The binder covers a largely hydrophobic helix on the target, a flavodoxin-like domain-containing protein from Actinomycetota, together with the loops and strands beside it. It is a 64-residue minibinder with two helices. All structures and binding effects here are computed rather than measured, so they may be mistaken.

Target sequence: MRILVAVATRHGATREIAENIATAATSALTDAGVWSEVEVRDASLVTSTDGFDAVVVGSAVYMGHWLDPATKFAEAFEVELRRVPVWVFSSGPVGDRDHPTDEPAGAADMVMRLGARGHRLFGGKIDRHALRLPERAMVAALRVKDGDYRDWPSIRAWGREIGMSLAKAEVAGSAS

Starting binder: STPEERFAERVLMALAAYVFALLRLKRQGKEGSKEYKDLDRAKEAFIREHKKTLGQLLTPVANR

Here is the predicted structure of the unmutated complex.
């Protein structure tokens, strides 16, 4: 079982999410006795999806949209991606634990375009030292706290769900 | 950049201008003044008016 995790990020926070998903999926496949190779790649550096049995596509969100490398990846490989299991994730919305922000624009369209089995929206990370001065003013005015809003248990649980789903498909295919 | 992105940048810069003006008044000892209170109310009205755009601007900062 070969799995590609293609990710677009600006500062590495979304790549860390992708790496945790990959590790959790590998763990679930190993527990099920299914051999796997899971590769995390920058979406901009992917030139082919050949040889991958499943794909996870993730992007940081900017101005309510996926980053261009993730969008271009999905467009370039749409036909191939529709032929394999695909999961999609977004990261970067900020809100309190009880009121998550809206889904990024076009998330539902991306799921439909790729025939994705699911989409998850994960919290991001705010570091005021990485912000421009007007952005710091906005964060202060909106009373948003600095912090890591990435819910690691939920990220890892989702990675295990992906791995378990693929393990079940592999066992069913072997029985035929 | 898109027209939507340019509009959001103007909203960001305008909110920042409110915040910096209020900080200037506070440093001048005018935090209790009518000028400060009127400006703070204008800032809050601006936030309400642009709630959707400001929510969208928060998403990119979470990835920095």

Each step changes the binder and is compared with the baseline, meaning the best design so far.

Step 1 is L58Y, at a second-helix leucine that rests against the target's Leu142 and Val144. After this change, the binder is predicted to hold on far more loosely than the baseline does. No reliable bound arrangement emerges, perhaps because the larger ring and its hydroxyl don't fit this nonpolar spot.

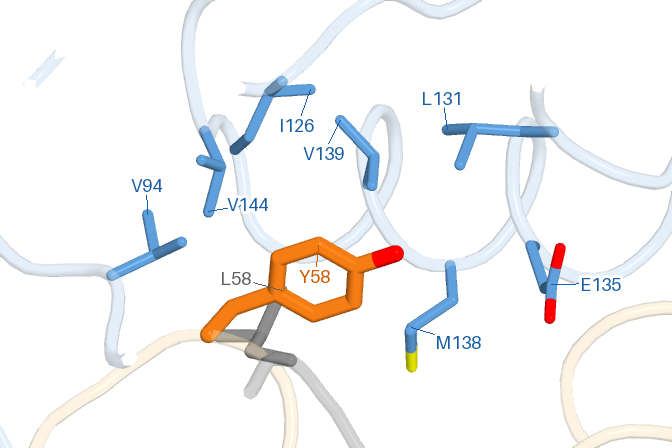
L58Y laid onto the baseline pose near target Val94, Met138 and Val144, with the old side chain gray, the new one orange and target residues blue. Here and below, any dashes link polar atoms that lie close in one sampled model; a bond that most other predictions lack is treated as absent in the text.

Step 2, A42E, puts a charge on the second helix, where alanine makes no lasting target contact. Probably, this leaves the modelled binding just as tight. Glutamate doesn't engage the target either, and the baseline stays.

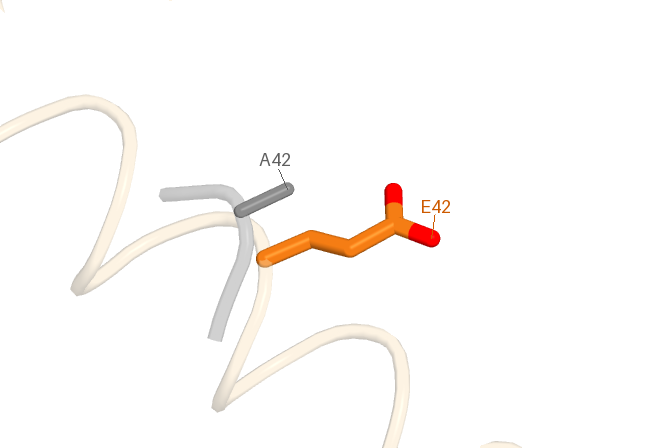
A42E, with no target residue near enough to draw.

Step 3 combines E5A and A8L in the first helix, where both original residues touch the target's Met63. With this pair, the predicted association seems to hold. Leu8 keeps that contact and Ala5 drops it, while the binder shifts and its Ala62 leaves target Val94. Neither change is kept.

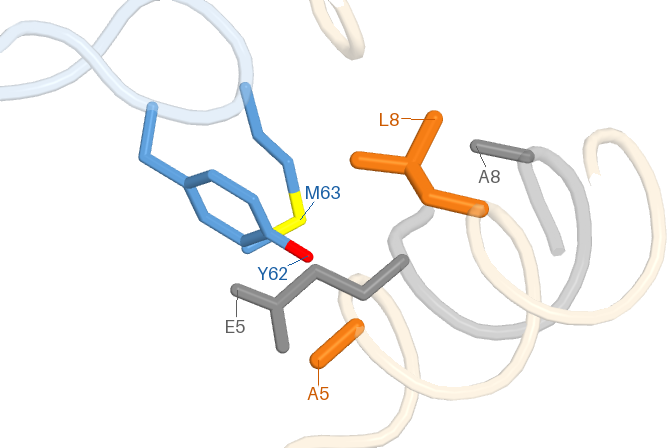
E5A and A8L beside target Tyr62 and Met63.

Step 4 is F20D, replacing a first-helix ring that lies on the target's Leu133 and Ala137. Afterwards, the computed grip is far looser than the baseline's, and the binder has no convincing placement. Aspartate likely removes useful packing and brings a charge that is costly to bury there.

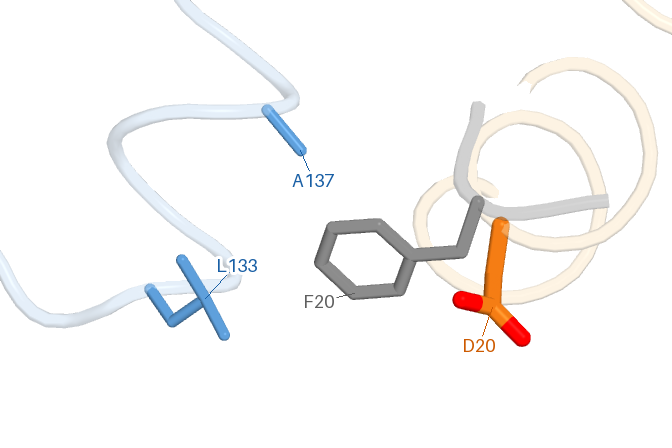
F20D laid onto the baseline pose, with target Leu133 and Ala137.

Step 5, P3E, alters the start of the first helix, where proline has no consistent target partner. The binder is expected to bind just as tightly. Glutamate finds no partner either, and binder Ala62 loses target Val94 at no apparent cost. Proline stays.

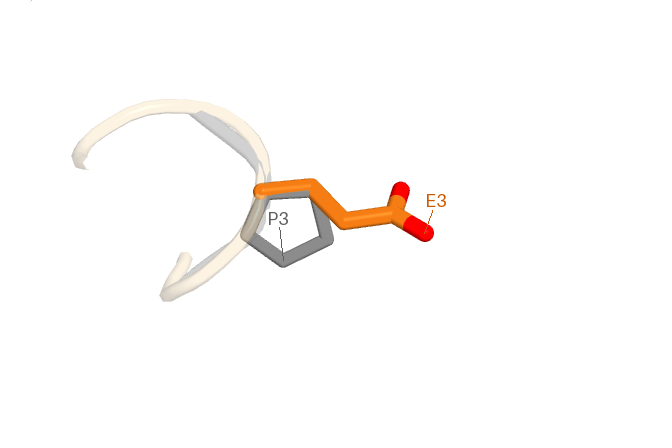
P3E, with the old binder laid onto the new pose and no target residue nearby.

Step 6 is A14E, at another first-helix position without stable target contact. Here the modelled association seems to hold. Glu14 remains off the interface, and although binder Asn63 and Arg64 pick up packing with target Ser91 and Leu131, respectively, the change isn't adopted.

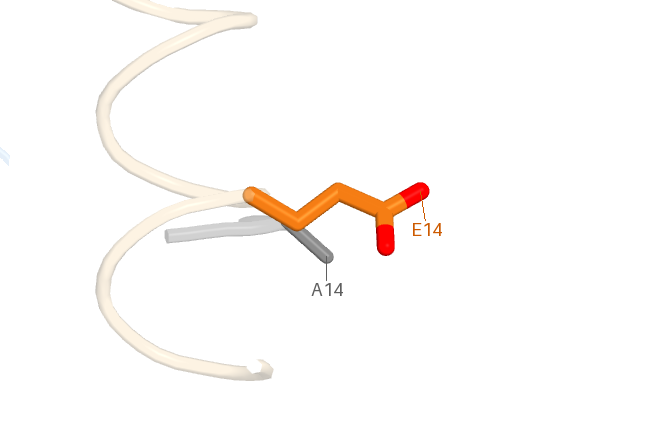
A14E, with no target residue within drawing range.

Step 7 is R64W. The binder's terminal arginine touches the target's His11 and forms a salt bridge with its Glu135, but also sits near the like charges of its Arg10 and Arg132. After the change, the binder is predicted to hold on about as tightly as the baseline. Trp64 meets target Ala60 and hydrogen-bonds through its backbone to target Thr9, His11 and Ala13, which may offset the lost salt bridge. Arginine stays.

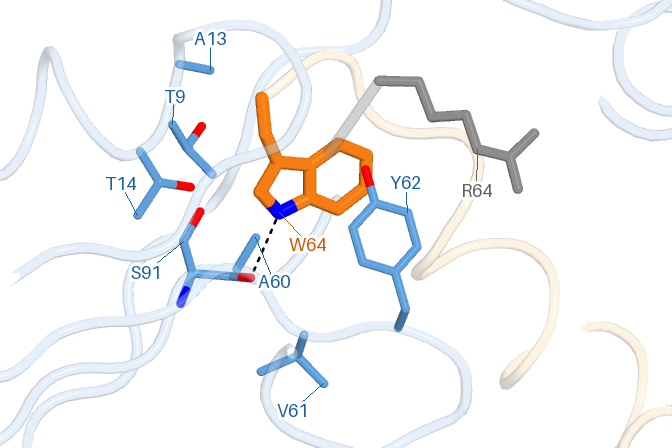
R64W near target Thr9, Ala13 and Ala60, with the old binder laid onto the new pose.

Step 8, V61I, enlarges a valine near the binder's C-terminus that contacts target Leu131 and Glu135. Probably, predicted binding remains just as tight. Isoleucine also reaches target Met138, but binder Ala62 loses target Val94, possibly an even trade. Valine is retained.

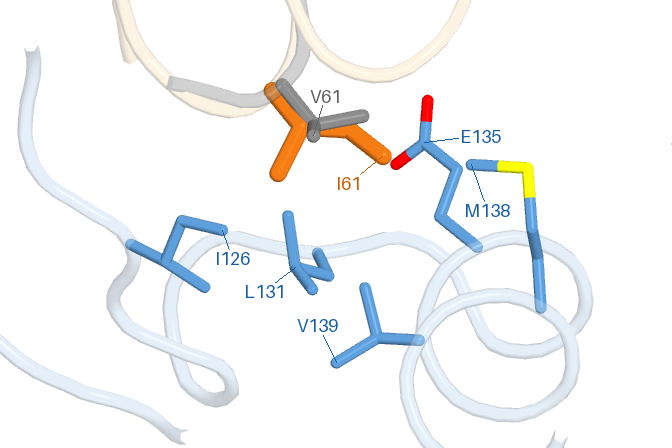
V61I among target Leu131, Glu135 and Met138.

Step 9 is L57I, where the second helix meets the target's Met63 and Met138. With isoleucine, the computed association appears unchanged. Both methionines remain in contact, suggesting that either branched shape serves, and the baseline stands.

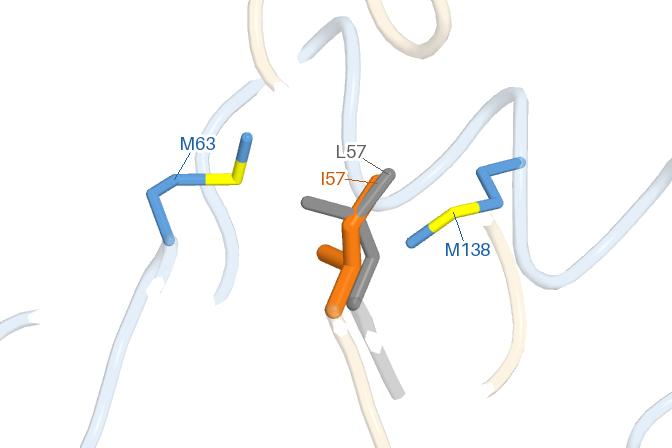
L57I with target Met63 and Met138, the old binder laid onto the new pose.

Step 10, N63S, shortens a binder asparagine that touches target Ala60 and hydrogen-bonds to the backbone and side chain of target Ser91. The variant is expected to hold on about as tightly as the baseline. Serine makes no lasting contact, so the contacts don't explain why the loss costs so little. Asparagine stays.

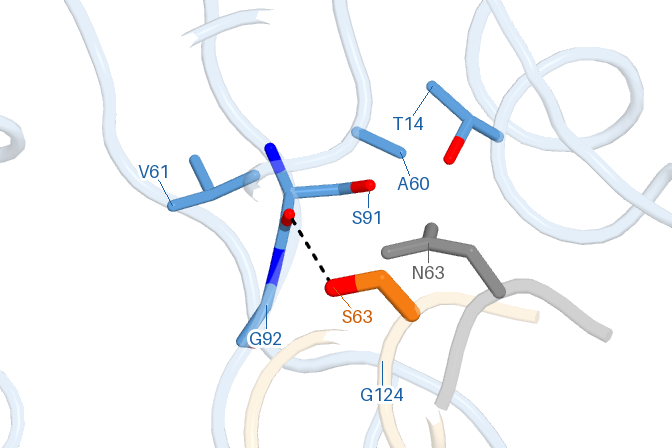
N63S near target Ala60 and Ser91.

Step 11 is A8G, removing a first-helix methyl group that touches target Met63. This probably leaves modelled binding as tight as before. Glycine only grazes the methionine and isn't kept. Together with step 3, this suggests that size matters little here.

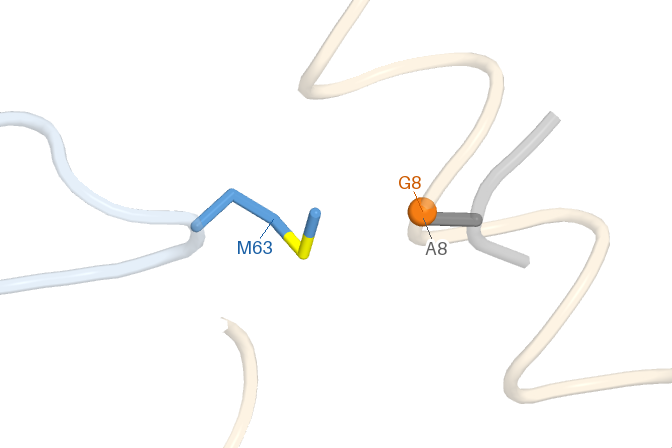
A8G beside target Met63.

Step 12 pairs T59W with P60D, late in the second helix. Binder Thr59 touches the target's Val61, and Pro60 lies against the target's Tyr62 and Met63. With both changes, the predicted association seems to improve, and this becomes the baseline. Trp59 keeps the old contact and spreads across target Ser91, Gly92, Pro93, Thr101, Pro104 and Leu121. Asp60 stays on target Tyr62 and hydrogen-bonds to the backbone of target Met63. Elsewhere, binder Lys51 gains target Pro100, binder Leu58 gains target Val94 and His99, and binder Leu57 loses target Met63. Burying the broad indole and adding a hydrogen bond could both help, but neither change is tested alone.

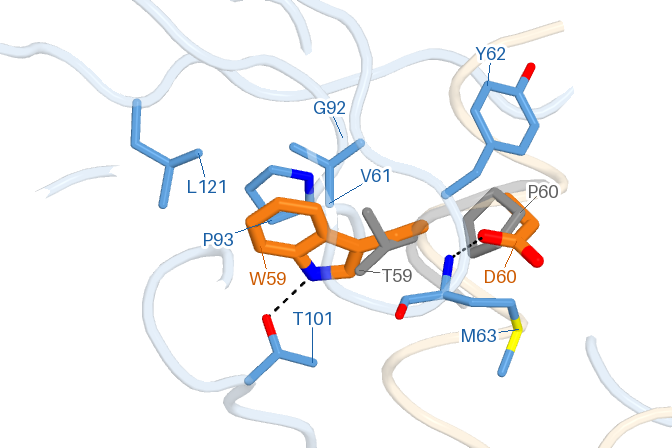
T59W and P60D with target Val61, Tyr62, Met63, Pro93 and Leu121.

Step 13 is V61W, at the binder valine that now touches target Leu131, Glu135 and Met138. After this change, the computed hold is far looser than the baseline's. Tryptophan adds target Val139 and a hydrogen bond to target Glu135, but binder Leu58 and Trp59 lose target Val94 and Pro104, respectively. A site that tolerates isoleucine may take an indole only by displacing its neighbours.

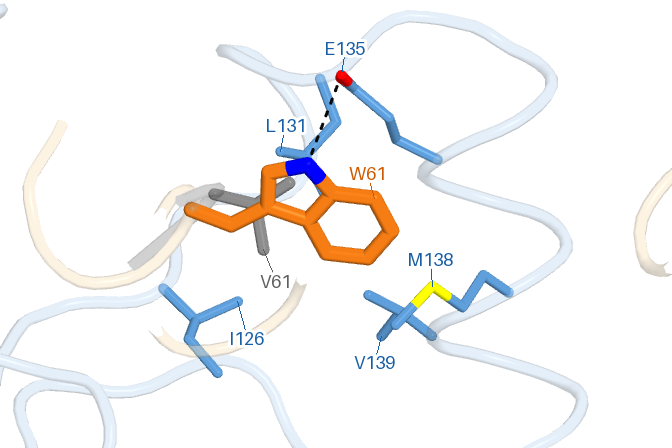
V61W among target Leu131, Glu135, Met138 and Val139.

Step 14, G55Y, adds a side chain where a second-helix glycine just brushes target Thr101. Probably, this leaves the modelled binder binding more tightly, so it is carried forward. Tyr55 lies against target His99 and Pro100, while binder Leu58 gives up that histidine and Trp59 loses target Ser91. The ring may help by covering the loop, and replacing glycine may also steady the helix.

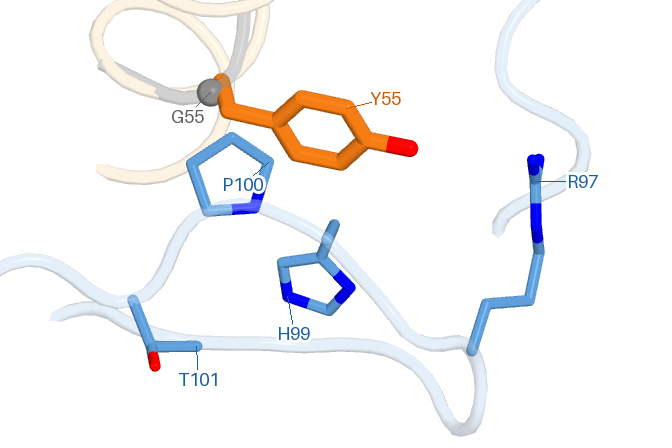
G55Y beside target Arg97, His99, Pro100 and Thr101.

Step 15 combines E4V and L12D in the first helix. Glu4 skims target Met63, while Leu12 sits on target Pro134, Glu135 and Met138. With this pair, the predicted association seems to deteriorate sharply, and no dependable bound structure results. An aspartate facing nonpolar residues and a glutamate is a plausible cause, though the two changes aren't separated.

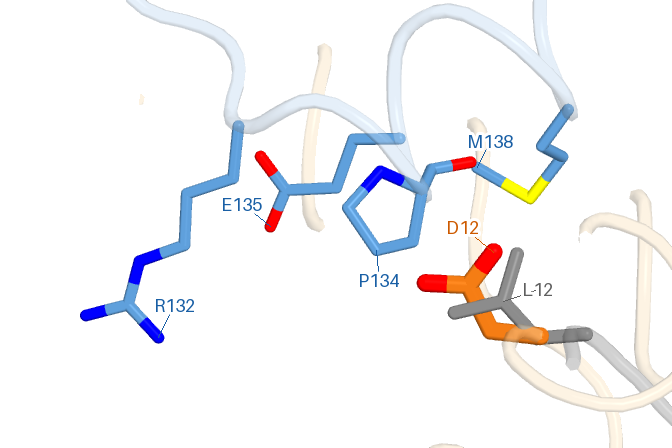
L12D near target Arg132, Pro134, Glu135 and Met138.

Step 16, L12A, trims that same leucine where it meets target Pro134, Glu135 and Met138. The trimmed binder is predicted to hold on about as tightly as the baseline. Alanine keeps none of those contacts, and binder Arg64 comes near target Arg132. Leucine stays, but its loss alone seems unlikely to explain step 15.

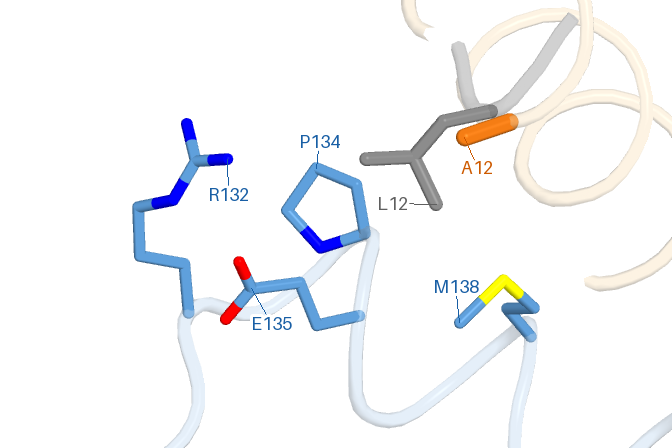
L12A facing target Pro134, Glu135 and Met138.

Step 17 is R64Q, replacing the terminal arginine that touches target His11 and pairs with target Glu135. This is expected to leave the binder binding far less tightly. Glutamine makes only glancing contacts. Binder Asn63 loses a hydrogen bond to target Ser91 and binder Lys51 leaves target Pro100, although Asp60 gains packing with target Met63. Since tryptophan is tolerated on the earlier baseline, the problem may be losing the salt bridge with nothing to anchor the terminus instead.

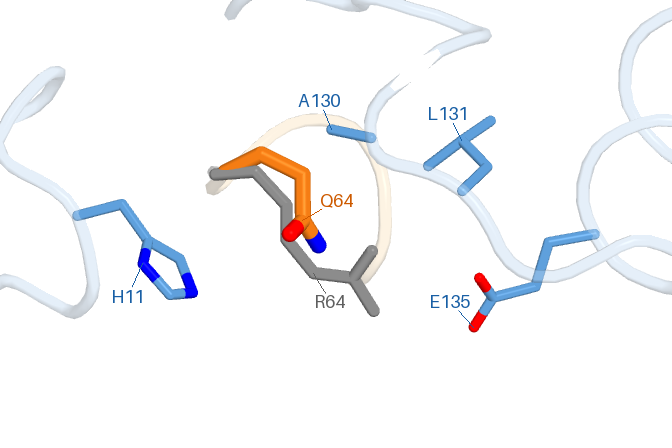
R64Q near target His11, Ala130, Leu131 and Glu135.

Step 18, D60N, neutralizes the binder aspartate that rests on target Tyr62 and hydrogen-bonds to the backbone of target Met63. With asparagine, the computed association seems to improve, giving a new baseline. Both interactions persist, and binder Arg64 moves near the like charge of target Arg132, so contacts don't explain the gain. A neutral amide may simply be cheaper to remove from water.

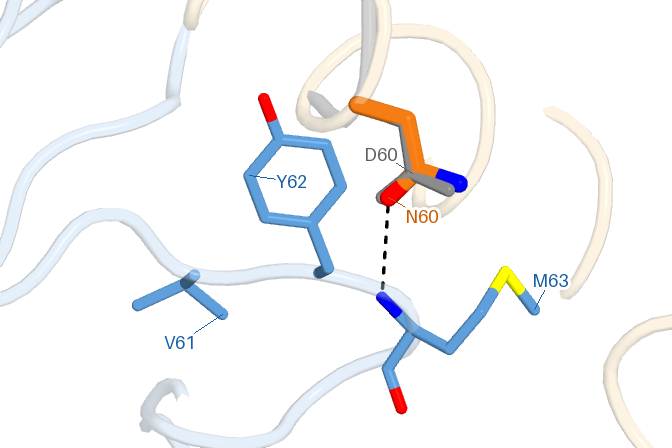
D60N beside target Val61, Tyr62 and Met63.

Step 19 combines L58Q and N60D. Binder Leu58 touches target Val94, Leu142 and Val144, while Asn60 engages target Tyr62 and Met63. After these changes, the predicted grip is far looser than the baseline's. Asp60 keeps its partners, but Gln58 loses target Leu142, and binder Arg64 loses hydrogen bonds to the backbones of target Ala13 and Ala130. Undoing step 18 likely costs something, and a polar amide in a greasy site may add to it.

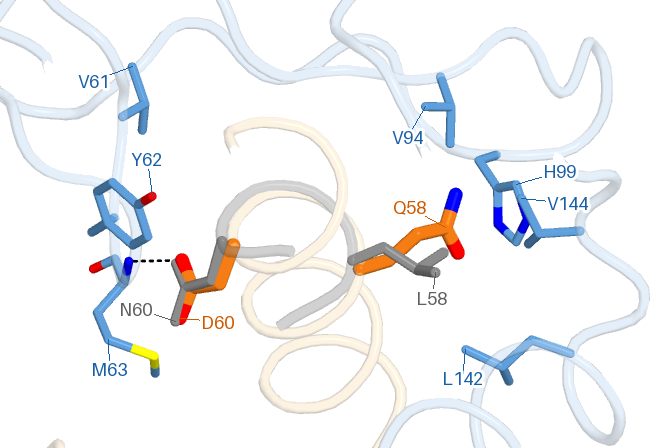
L58Q and N60D with target Tyr62, Met63, Val94, Leu142 and Val144.

The best design overall comes from step 18. It carries G55Y, T59W and P60N, and is predicted to bind far better than the starting binder.

Final binder: STPEERFAERVLMALAAYVFALLRLKRQGKEGSKEYKDLDRAKEAFIREHKKTLYQLLWNVANR

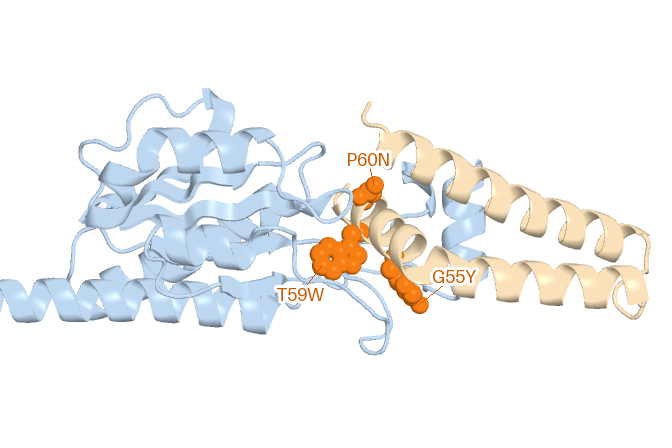
The final complex, with the target pale blue, the binder pale orange and side chains that differ from the start as orange spheres.

For this target, the predictions favor nonpolar cover over its helix from Leu133 to Leu142, supplied by binder residues including Leu15, Phe20, Ile47, Leu54 and Leu58. Toward the binder's C-terminus, they favor a broad aromatic at 59 alongside a neutral hydrogen-bonding residue at 60, a modest aliphatic side chain at 61, and a residue that anchors position 64, as arginine does at target Glu135. Tyrosine is preferred to glycine at 55, although its loop contacts don't persist in the final model.

Adding glutamate away from the interface brings no predicted gain, and trimming binder positions 8, 12 or 63 is tolerated. What the predictions argue against is acidic residues facing the hydrophobic helix, tyrosine or possibly glutamine at 58, tryptophan at 61, and glutamine at 64.